# Side-chain substitutions in a minibinder against a tyrosinase copper-binding domain-containing protein

The target is a tyrosinase copper-binding domain-containing protein from Alphaproteobacteria.

Target sequence: MKSQETGWLGNMLGWGQRRQMQTCEVLYASAVEMARDPAFFADHGVADNVDGRFDALALVVSLVMRRLNSCGDAGAALSQELFDTMFADMDLSLREMGAGDIGVAKRVRVMAEAFMGRLDAYTAALDDADRKALAAALERNLLRGEETASEGLIDFVFRLERRIAALGDDLLLSGRLTQ

Starting binder sequence: MKKKEEKKIYKEFVEIVEKGDYTPEEADEILEKFVSDFPKKNLSSNMKRYQFYFLRFLFKYYLKNR

Predicted starting complex, target first:
Amino acid sequence: MKSQETGWLGNMLGWGQRRQMQTCEVLYASAVEMARDPAFFADHGVADNVDGRFDALALVVSLVMRRLNSCGDAGAALSQELFDTMFADMDLSLREMGAGDIGVAKRVRVMAEAFMGRLDAYTAALDDADRKALAAALERNLLRGEETASEGLIDFVFRLERRIAALGDDLLLSGRLTQ
Amino acid sequence: MKKKEEKKIYKEFVEIVEKGDYTPEEADEILEKFVSDFPKKNLSSNMKRYQFYFLRFLFKYYLKNR
Repeated sequence: MKSQETGWLGNMLGWGQRRQMQTCEVLYASAVEMARDPAFFADHGVADNVDGRFDALALVVSLVMRRLNSCGDAGAALSQELFDTMFADMDLSLREMGAGDIGVAKRVRVMAEAFMGRLDAYTAALDDADRKALAAALERNLLRGEETASEGLIDFVFRLERRIAALGDDLLLSGRLTQ
Repeated sequence: MKKKEEKKIYKEFVEIVEKGDYTPEEADEILEKFVSDFPKKNLSSNMKRYQFYFLRFLFKYYLKNR
């Protein structure tokens, strides 16, 4: 029946049947849902447009990849797969928006390279619990220099980080961001 | 690292990837050598890790799009 929707999940299953999702796909879908928290857009100044939604997703994926650093080889493997999954999704999105094959690969590379820089900036700030560094990273990467990072936004991000840090390794490695 | 040098290095990486079929182990060895030749700063261990994820993504991505 049509309980299965079209789009990303439907494309993986073909007509009428779902294939079993890989752990990285489950984890990515969980990160997408977390990044859709209205608080980003309604309360904390993230632009509610394509760019702002990507920026929120990039932040959440960064927090998850950082957490996976503490899960040994399995965490490193899943972190790589999550990176790959995110940018496969970006490739697909660009093609579905009508971008031709010419230029899509370059755009995906540029996006992935920029994401590596964001990931490093967020990780460094959070590892040091450095509120000023985190605020600067958020202003640059989440707010695109258009607003300052409020204390509320900074607190919100630390709360997200703490929620992710509290996940048990086994739950996280199964692709879940909620208990 | 200057953008011109960075672009040249990425072009060399893409050419290496396009020339051969590699096992995962061979791909890792090529990538490790390439990262060691990459113009270096005293990068943090996290930045080295993330740079590895990025370059490994590119390797797989360009193989897929050949």

Nothing here is measured experimentally; all structures and binding effects are computational predictions.

## The start of helix 3 and nearby positions

Q: Does changing Y to N at position 50 and K to A at position 64 make the binder bind better?

A: Yes, predicted binding goes up, and both substitutions are kept. Binder Y50 hydrogen-bonds to target N69 and T123. The smaller N50 bonds to target D120 instead and still touches L119, while binder Y53 picks up the bond to target N69. A compact polar residue may let the neighbors settle better. Position 64 has no lasting contact either way, though its share cannot be separated.

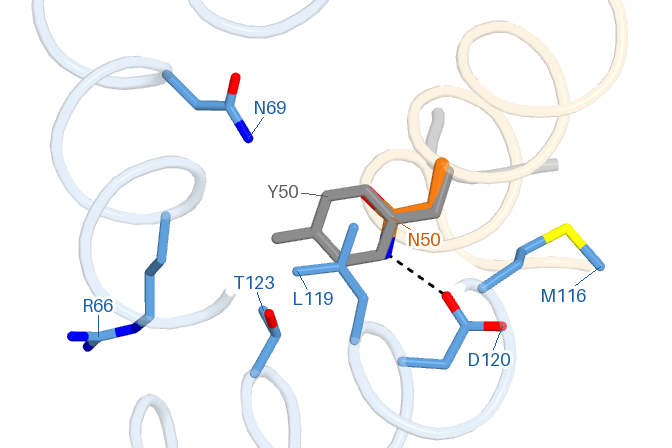
Y to N at position 50, with the old side chain gray, the new one orange, and target residues including N69, L119, D120 and T123 blue. Each close-up shows one of several predicted models, with close polar atoms joined by dashes; a bond that most other predictions lack is treated as absent in the text.

Q: What do I to Y at position 9 and L to G at position 43 do to binding?

A: They are predicted to enhance it, giving the best design so far. Neither position holds a target contact before or after. Elsewhere, binder N50 gains contact with target M116 and binder Y62 with target R109, while binder Y10, M47 and Q51 lose interactions. A flexible glycine in the loop may help seat helix 3, but the contacts do not establish a cause.

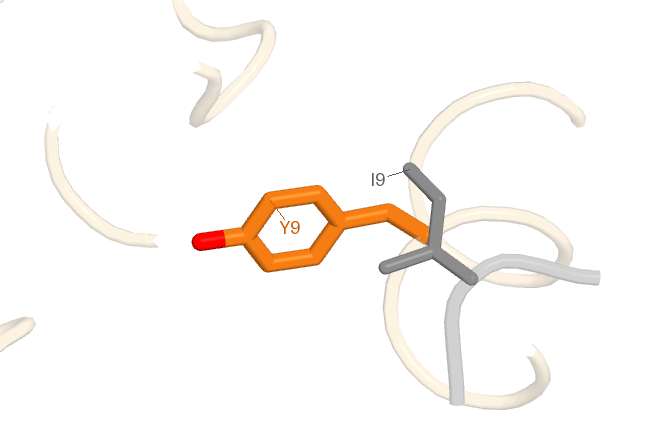
I to Y at position 9, with no target residue near enough to draw.

Q: Is it true that K to R at position 3 and F to V at position 52 would leave binding unaffected?

A: No, binding is expected to drop, so the pair is set aside. Position 3 makes no stable contact, and position 52 only grazes target Q80 with either side chain. Target M116 loses binder N50 and gains binder Y10, an exchange that does not clearly explain the drop.

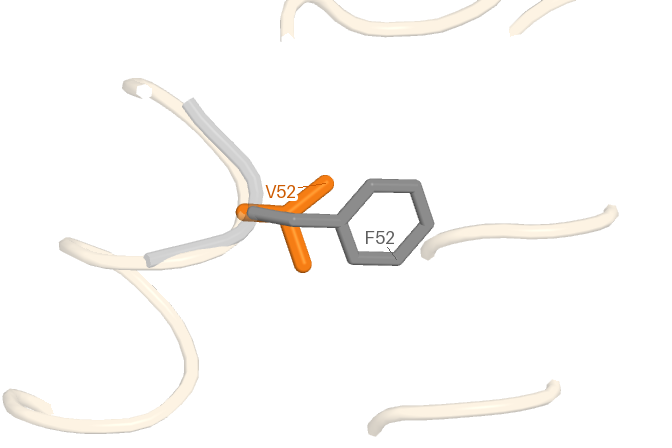
F to V at position 52, with no target residue within drawing range.

## The middle of helix 3

Q: What is the net effect of Y to K at position 53 and F to Y at position 54?

A: A large predicted loss, and neither is kept. Binder K53 retains the tyrosine's contacts, including the hydrogen bond to target N69. Binder Y54 still meets target A112, E113 and M116 but loses F83, and binder R49 parts from target N69. The added hydroxyl may fit poorly in this largely nonpolar site, although the lysine could also contribute.

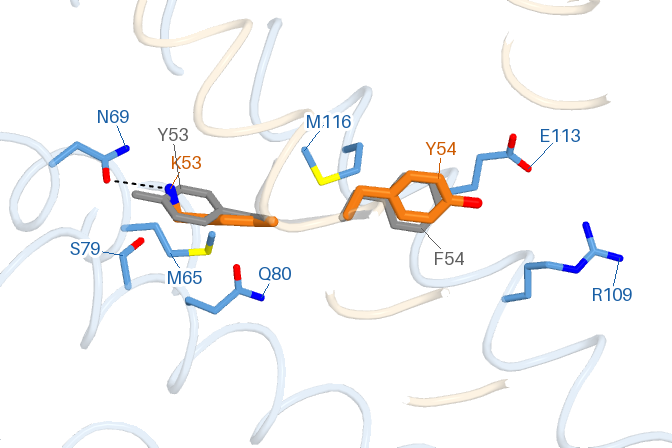
Y to K at position 53 and F to Y at position 54, with target residues including M65, N69, Q80, E113 and M116.

Q: Do R to D at position 49 and F to E at position 54 improve binding?

A: No, predicted binding is far worse, and the design is dropped. In the best design so far, R49 rests against target N69, and F54 against target F83, A112, E113 and M116. The variant cannot be placed reliably, so its contacts are unknown. Burying a carboxylate among nonpolar groups and beside acidic target E113 is one likely cost.

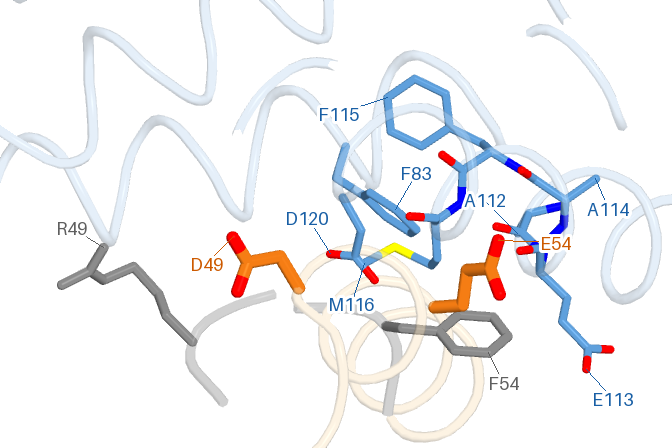
F to E at position 54 and R to D at position 49, overlaid on the earlier design's pose, with target residues including F83, E113, M116 and D120.

Q: How do M to S at position 1 and F to L at position 54 affect binding?

A: They impair predicted binding and are not retained. Position 1 has no lasting target contact. Binder L54 keeps target A112, E113 and M116 but loses F83, as tyrosine does, suggesting that phenylalanine's shape matters beyond being hydrophobic. New interactions, including a salt bridge from binder E18 to target R109, apparently do not compensate.

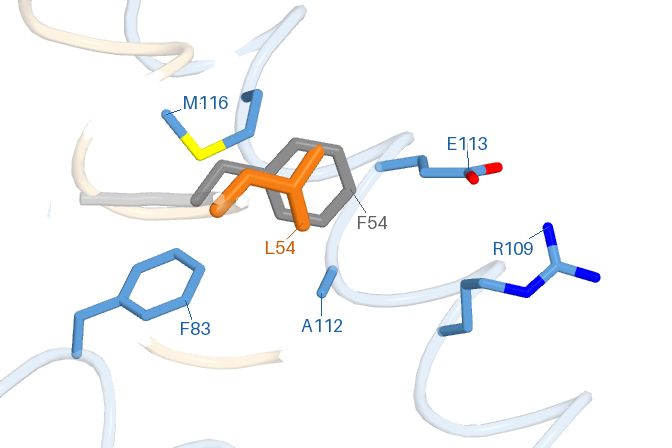
F to L at position 54, with target F83, R109, A112, E113 and M116.

Q: Would N to S at position 50 and Q to Y at position 51 leave binding as it is?

A: No, modelled binding falls sharply, and both are discarded. Binder S50 keeps the bond to target D120 but loses L119, while binder Y51 packs against target M116, which the glutamine only brushes. Binder K48 gains a salt bridge to target D120, but binder N46 and Y62 lose their hydrogen bonds to target D127 and R109, respectively. The local gains may come at the expense of both ends of the helix.

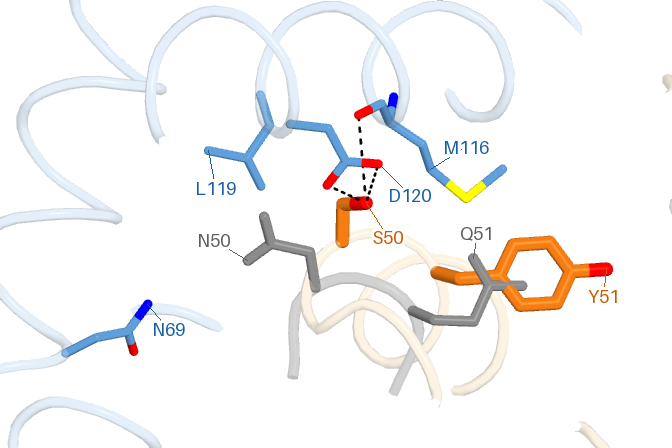
N to S at position 50 and Q to Y at position 51, with target N69, M116, L119 and D120.

Q: What is the net effect of giving the best design so far Q to N at position 51 and F to V at position 52?

A: A net gain in predicted binding, and both carry forward. Before and after, these positions only skim target M116 and Q80, respectively. Binder M47 gains contact with target D120 and binder Y53 with target F83, while binder N46 and N50 lose hydrogen bonds. Smaller side chains may let the helix sit better. Since V52 also appears in an earlier, weaker design, it is no guarantee of improvement.

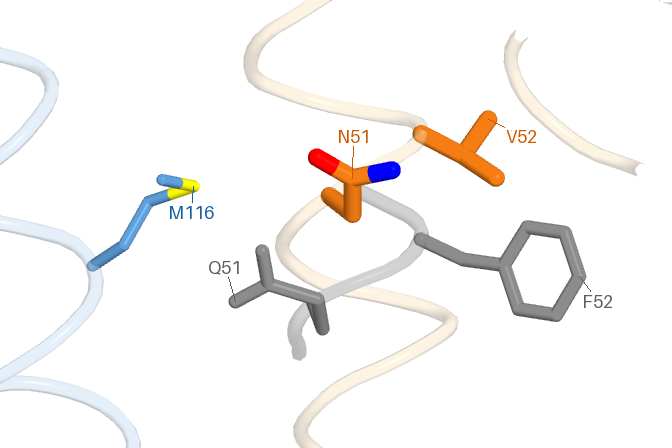
Q to N at position 51 and F to V at position 52, with target M116.

## The later turns of helix 3 and the supporting scaffold

Q: Does the binder do better with D to S at position 28 and Y to M at position 61?

A: No, computed binding is much worse, and neither stays. Binder S28 loses the aspartate's hydrogen bond to target W8. Binder Y61 bonds to target D91 and lies against A105 and V108; methionine lacks that bond and meets target W8, A105 and R109. The binder shifts, and its F54 leaves target F83. Either lost hydrogen bond may have helped hold the pose.

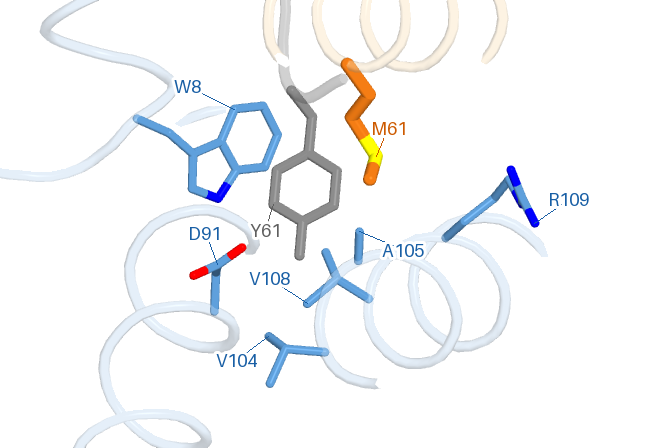
Y to M at position 61, with target residues including W8, D91, A105, V108 and R109.

Q: What do L to E at position 58 and N to Q at position 65 do to binding?

A: They severely impair predicted binding and are dropped. Binder L58 lies against target R109, and binder N65 lightly touches target D91 and R95. The variant has no dependable pose. Although glutamate could in principle pair with arginine, leucine's nonpolar packing may matter more here.

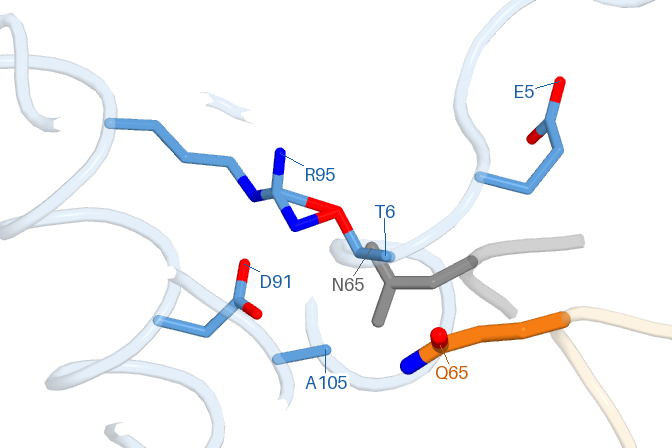
N to Q at position 65, with target E5, T6, D91, R95 and A105.

Q: Is binding indifferent to S to G at position 44 and L to F at position 63?

A: No, it is predicted to fall steeply, so the best design so far stands. Binder S44 and L63 have marginal contacts with target D120 and L9, respectively, and their replacements hold none. The binder moves, separating its M47 from target D120 and its R49 from target N69 despite gains elsewhere. These peripheral positions may influence how helix 3 is presented.

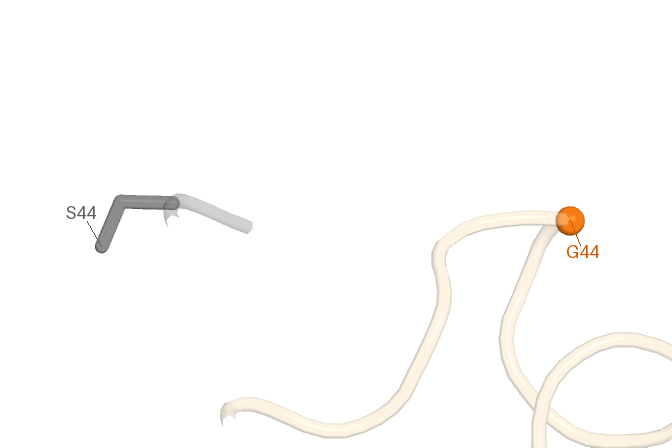
S to G at position 44, with the old binder overlaid on the new pose and no target residue close enough to show.

Q: What is the overall result of Y to W at position 10 and F to N at position 57?

A: A large loss in predicted binding, and neither is adopted. Binder Y10 touches target E113 and M116, while binder F57 spans target F83, D84, F87, V108 and A112. No trustworthy pose emerges for the variant. A small polar asparagine probably cannot cover that mostly hydrophobic patch, though the bulky tryptophan may interfere too.

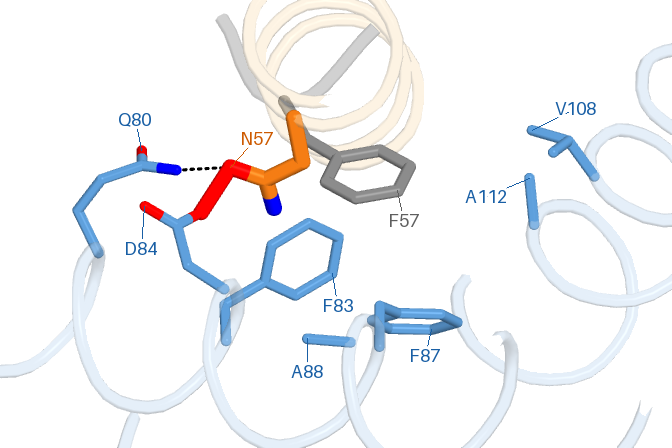
F to N at position 57, with target residues including F83, D84, F87, V108 and A112.

Q: Do Y to K at position 10 and K to L at position 60 strengthen binding?

A: No, predicted binding is far weaker, and the pair is set aside. Binder K10 loses the tyrosine's packing against target E113 and M116. Binder L60 gives up the salt bridge to target D84 and merely brushes target W8 and M12. Either loss could outweigh the new interactions, which include a salt bridge between binder E18 and target R109.

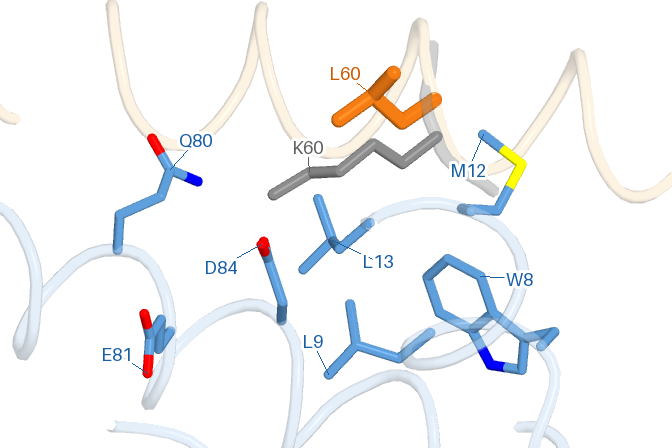
K to L at position 60, with target residues including W8, M12, Q80 and D84.

Q: What happens to binding with L to T at position 31 and Y to F at position 61?

A: It weakens in the prediction, and neither is kept. Binder F61 preserves packing against target D91, A105 and V108 but has no hydroxyl to bond with D91. Binder T31 loses the leucine's contact with target W8. As with methionine at position 61, the missing hydrogen bond is a plausible cause, but both designs also remove a helix 2 contact with target W8.

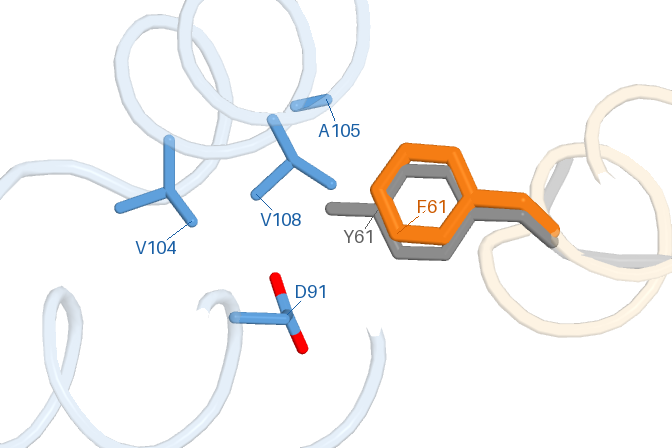
Y to F at position 61, with target D91, V104, A105 and V108.

## The helix face opposite target Q80 and F83

Q: Is it true that Y to F at position 53 and Y to W at position 62 would make no difference?

A: No, binding is expected to drop greatly, and the design is discarded. Binder Y53 packs against target M65, S79, Q80 and F83, with a hydrogen bond to N69 and a backbone hydrogen bond to Q80. Binder Y62 just grazes target R109. The variant's placement is uncertain, so contacts cannot show whether the missing hydroxyl or the larger ring is responsible.

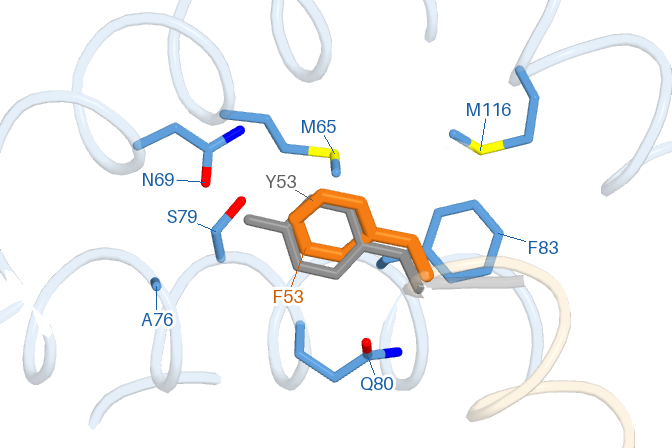
Y to F at position 53, with target residues including M65, N69, S79, Q80 and F83.

Q: What is the net effect of F to Q at position 57 and N to D at position 65?

A: A large computed loss, and neither carries forward. There is no reliable pose to inspect. Like asparagine, glutamine replaces the ring facing target F83, F87 and V108 with a polar amide, probably sacrificing hydrophobic packing. Binder D65 might also be repelled by target D91, which binder N65 lightly touches.

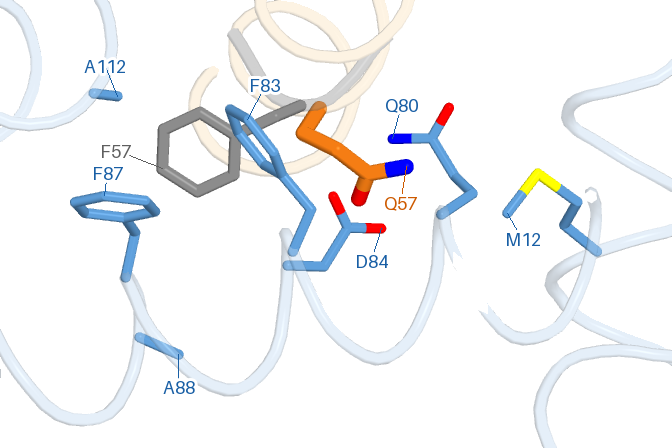
F to Q at position 57, overlaid on the earlier design's pose, with target residues including F83, D84, F87 and A112.

Q: Do K to R at position 3 and Y to R at position 53 make the binder bind better?

A: Yes, predicted binding goes up, and both are kept. Position 3 still has no stable contact. Binder R53 loses target N69 and S79 but retains M65, Q80, F83 and the backbone hydrogen bond to Q80, so its long side chain may stand in for the ring. Binder N50 regains its bond to target D120, and binder Y62 bonds to target R109 and the backbone of A105. These bonds may outweigh some lost packing, although neither substitution is tested alone.

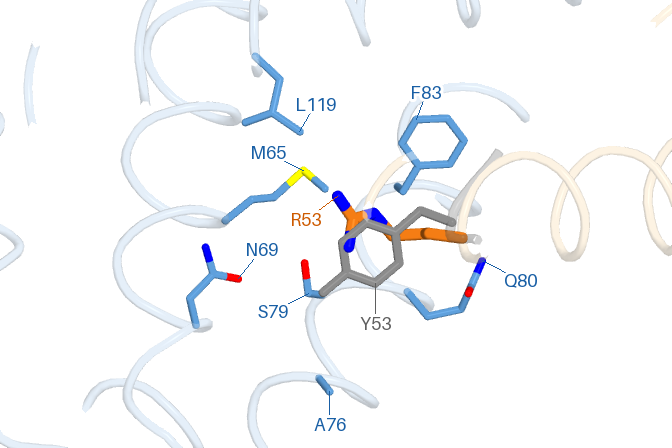
Y to R at position 53, with target residues including M65, N69, S79, Q80 and F83.

## The whole interface

This last design is the best overall, with a confidently modelled interface and far better predicted binding than the start. It carries R3, Y9, G43, N50, N51, V52, R53 and A64.

Final binder sequence: MKRKEEKKYYKEFVEIVEKGDYTPEEADEILEKFVSDFPKKNGSSNMKRNNVRFLRFLFKYYLANR

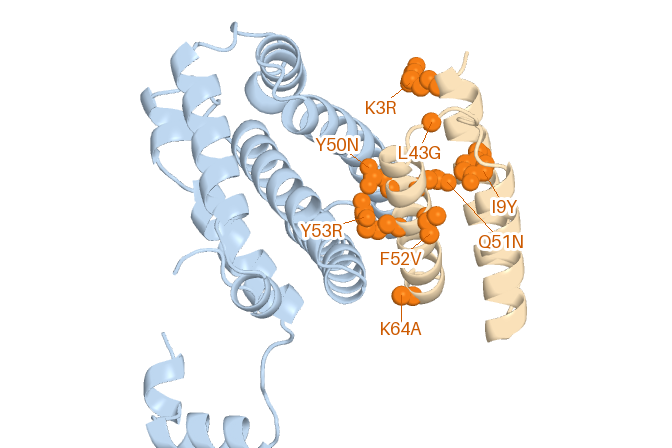
The final complex, with the target pale blue, the binder pale orange, and side chains that differ from the start as orange spheres.

The predictions favor an interface carried by binder helix 3, with phenylalanines at positions 54 and 57 against the hydrophobic surface around target F83. Alongside them, they favor leucine at 58 against target R109, lysine at 60 for target D84, and tyrosines at 61 and 62 to hydrogen-bond with target D91 and R109. Asparagine suits position 50 beside target L119 and D120, arginine suits 53 beside target M65 and Q80, and tyrosine at 10 adds packing against target E113.

Designs are predicted to fare worse with tyrosine, leucine or glutamate at 54, amides at 57, acidic residues at 49 or 58, or no charge at 60 or hydroxyl at 61. Positive charge at 53 is no assurance of a gain, given the lysine design, and even positions with little target contact call for care. Because every design changes two residues, these preferences remain inferences from paired substitutions.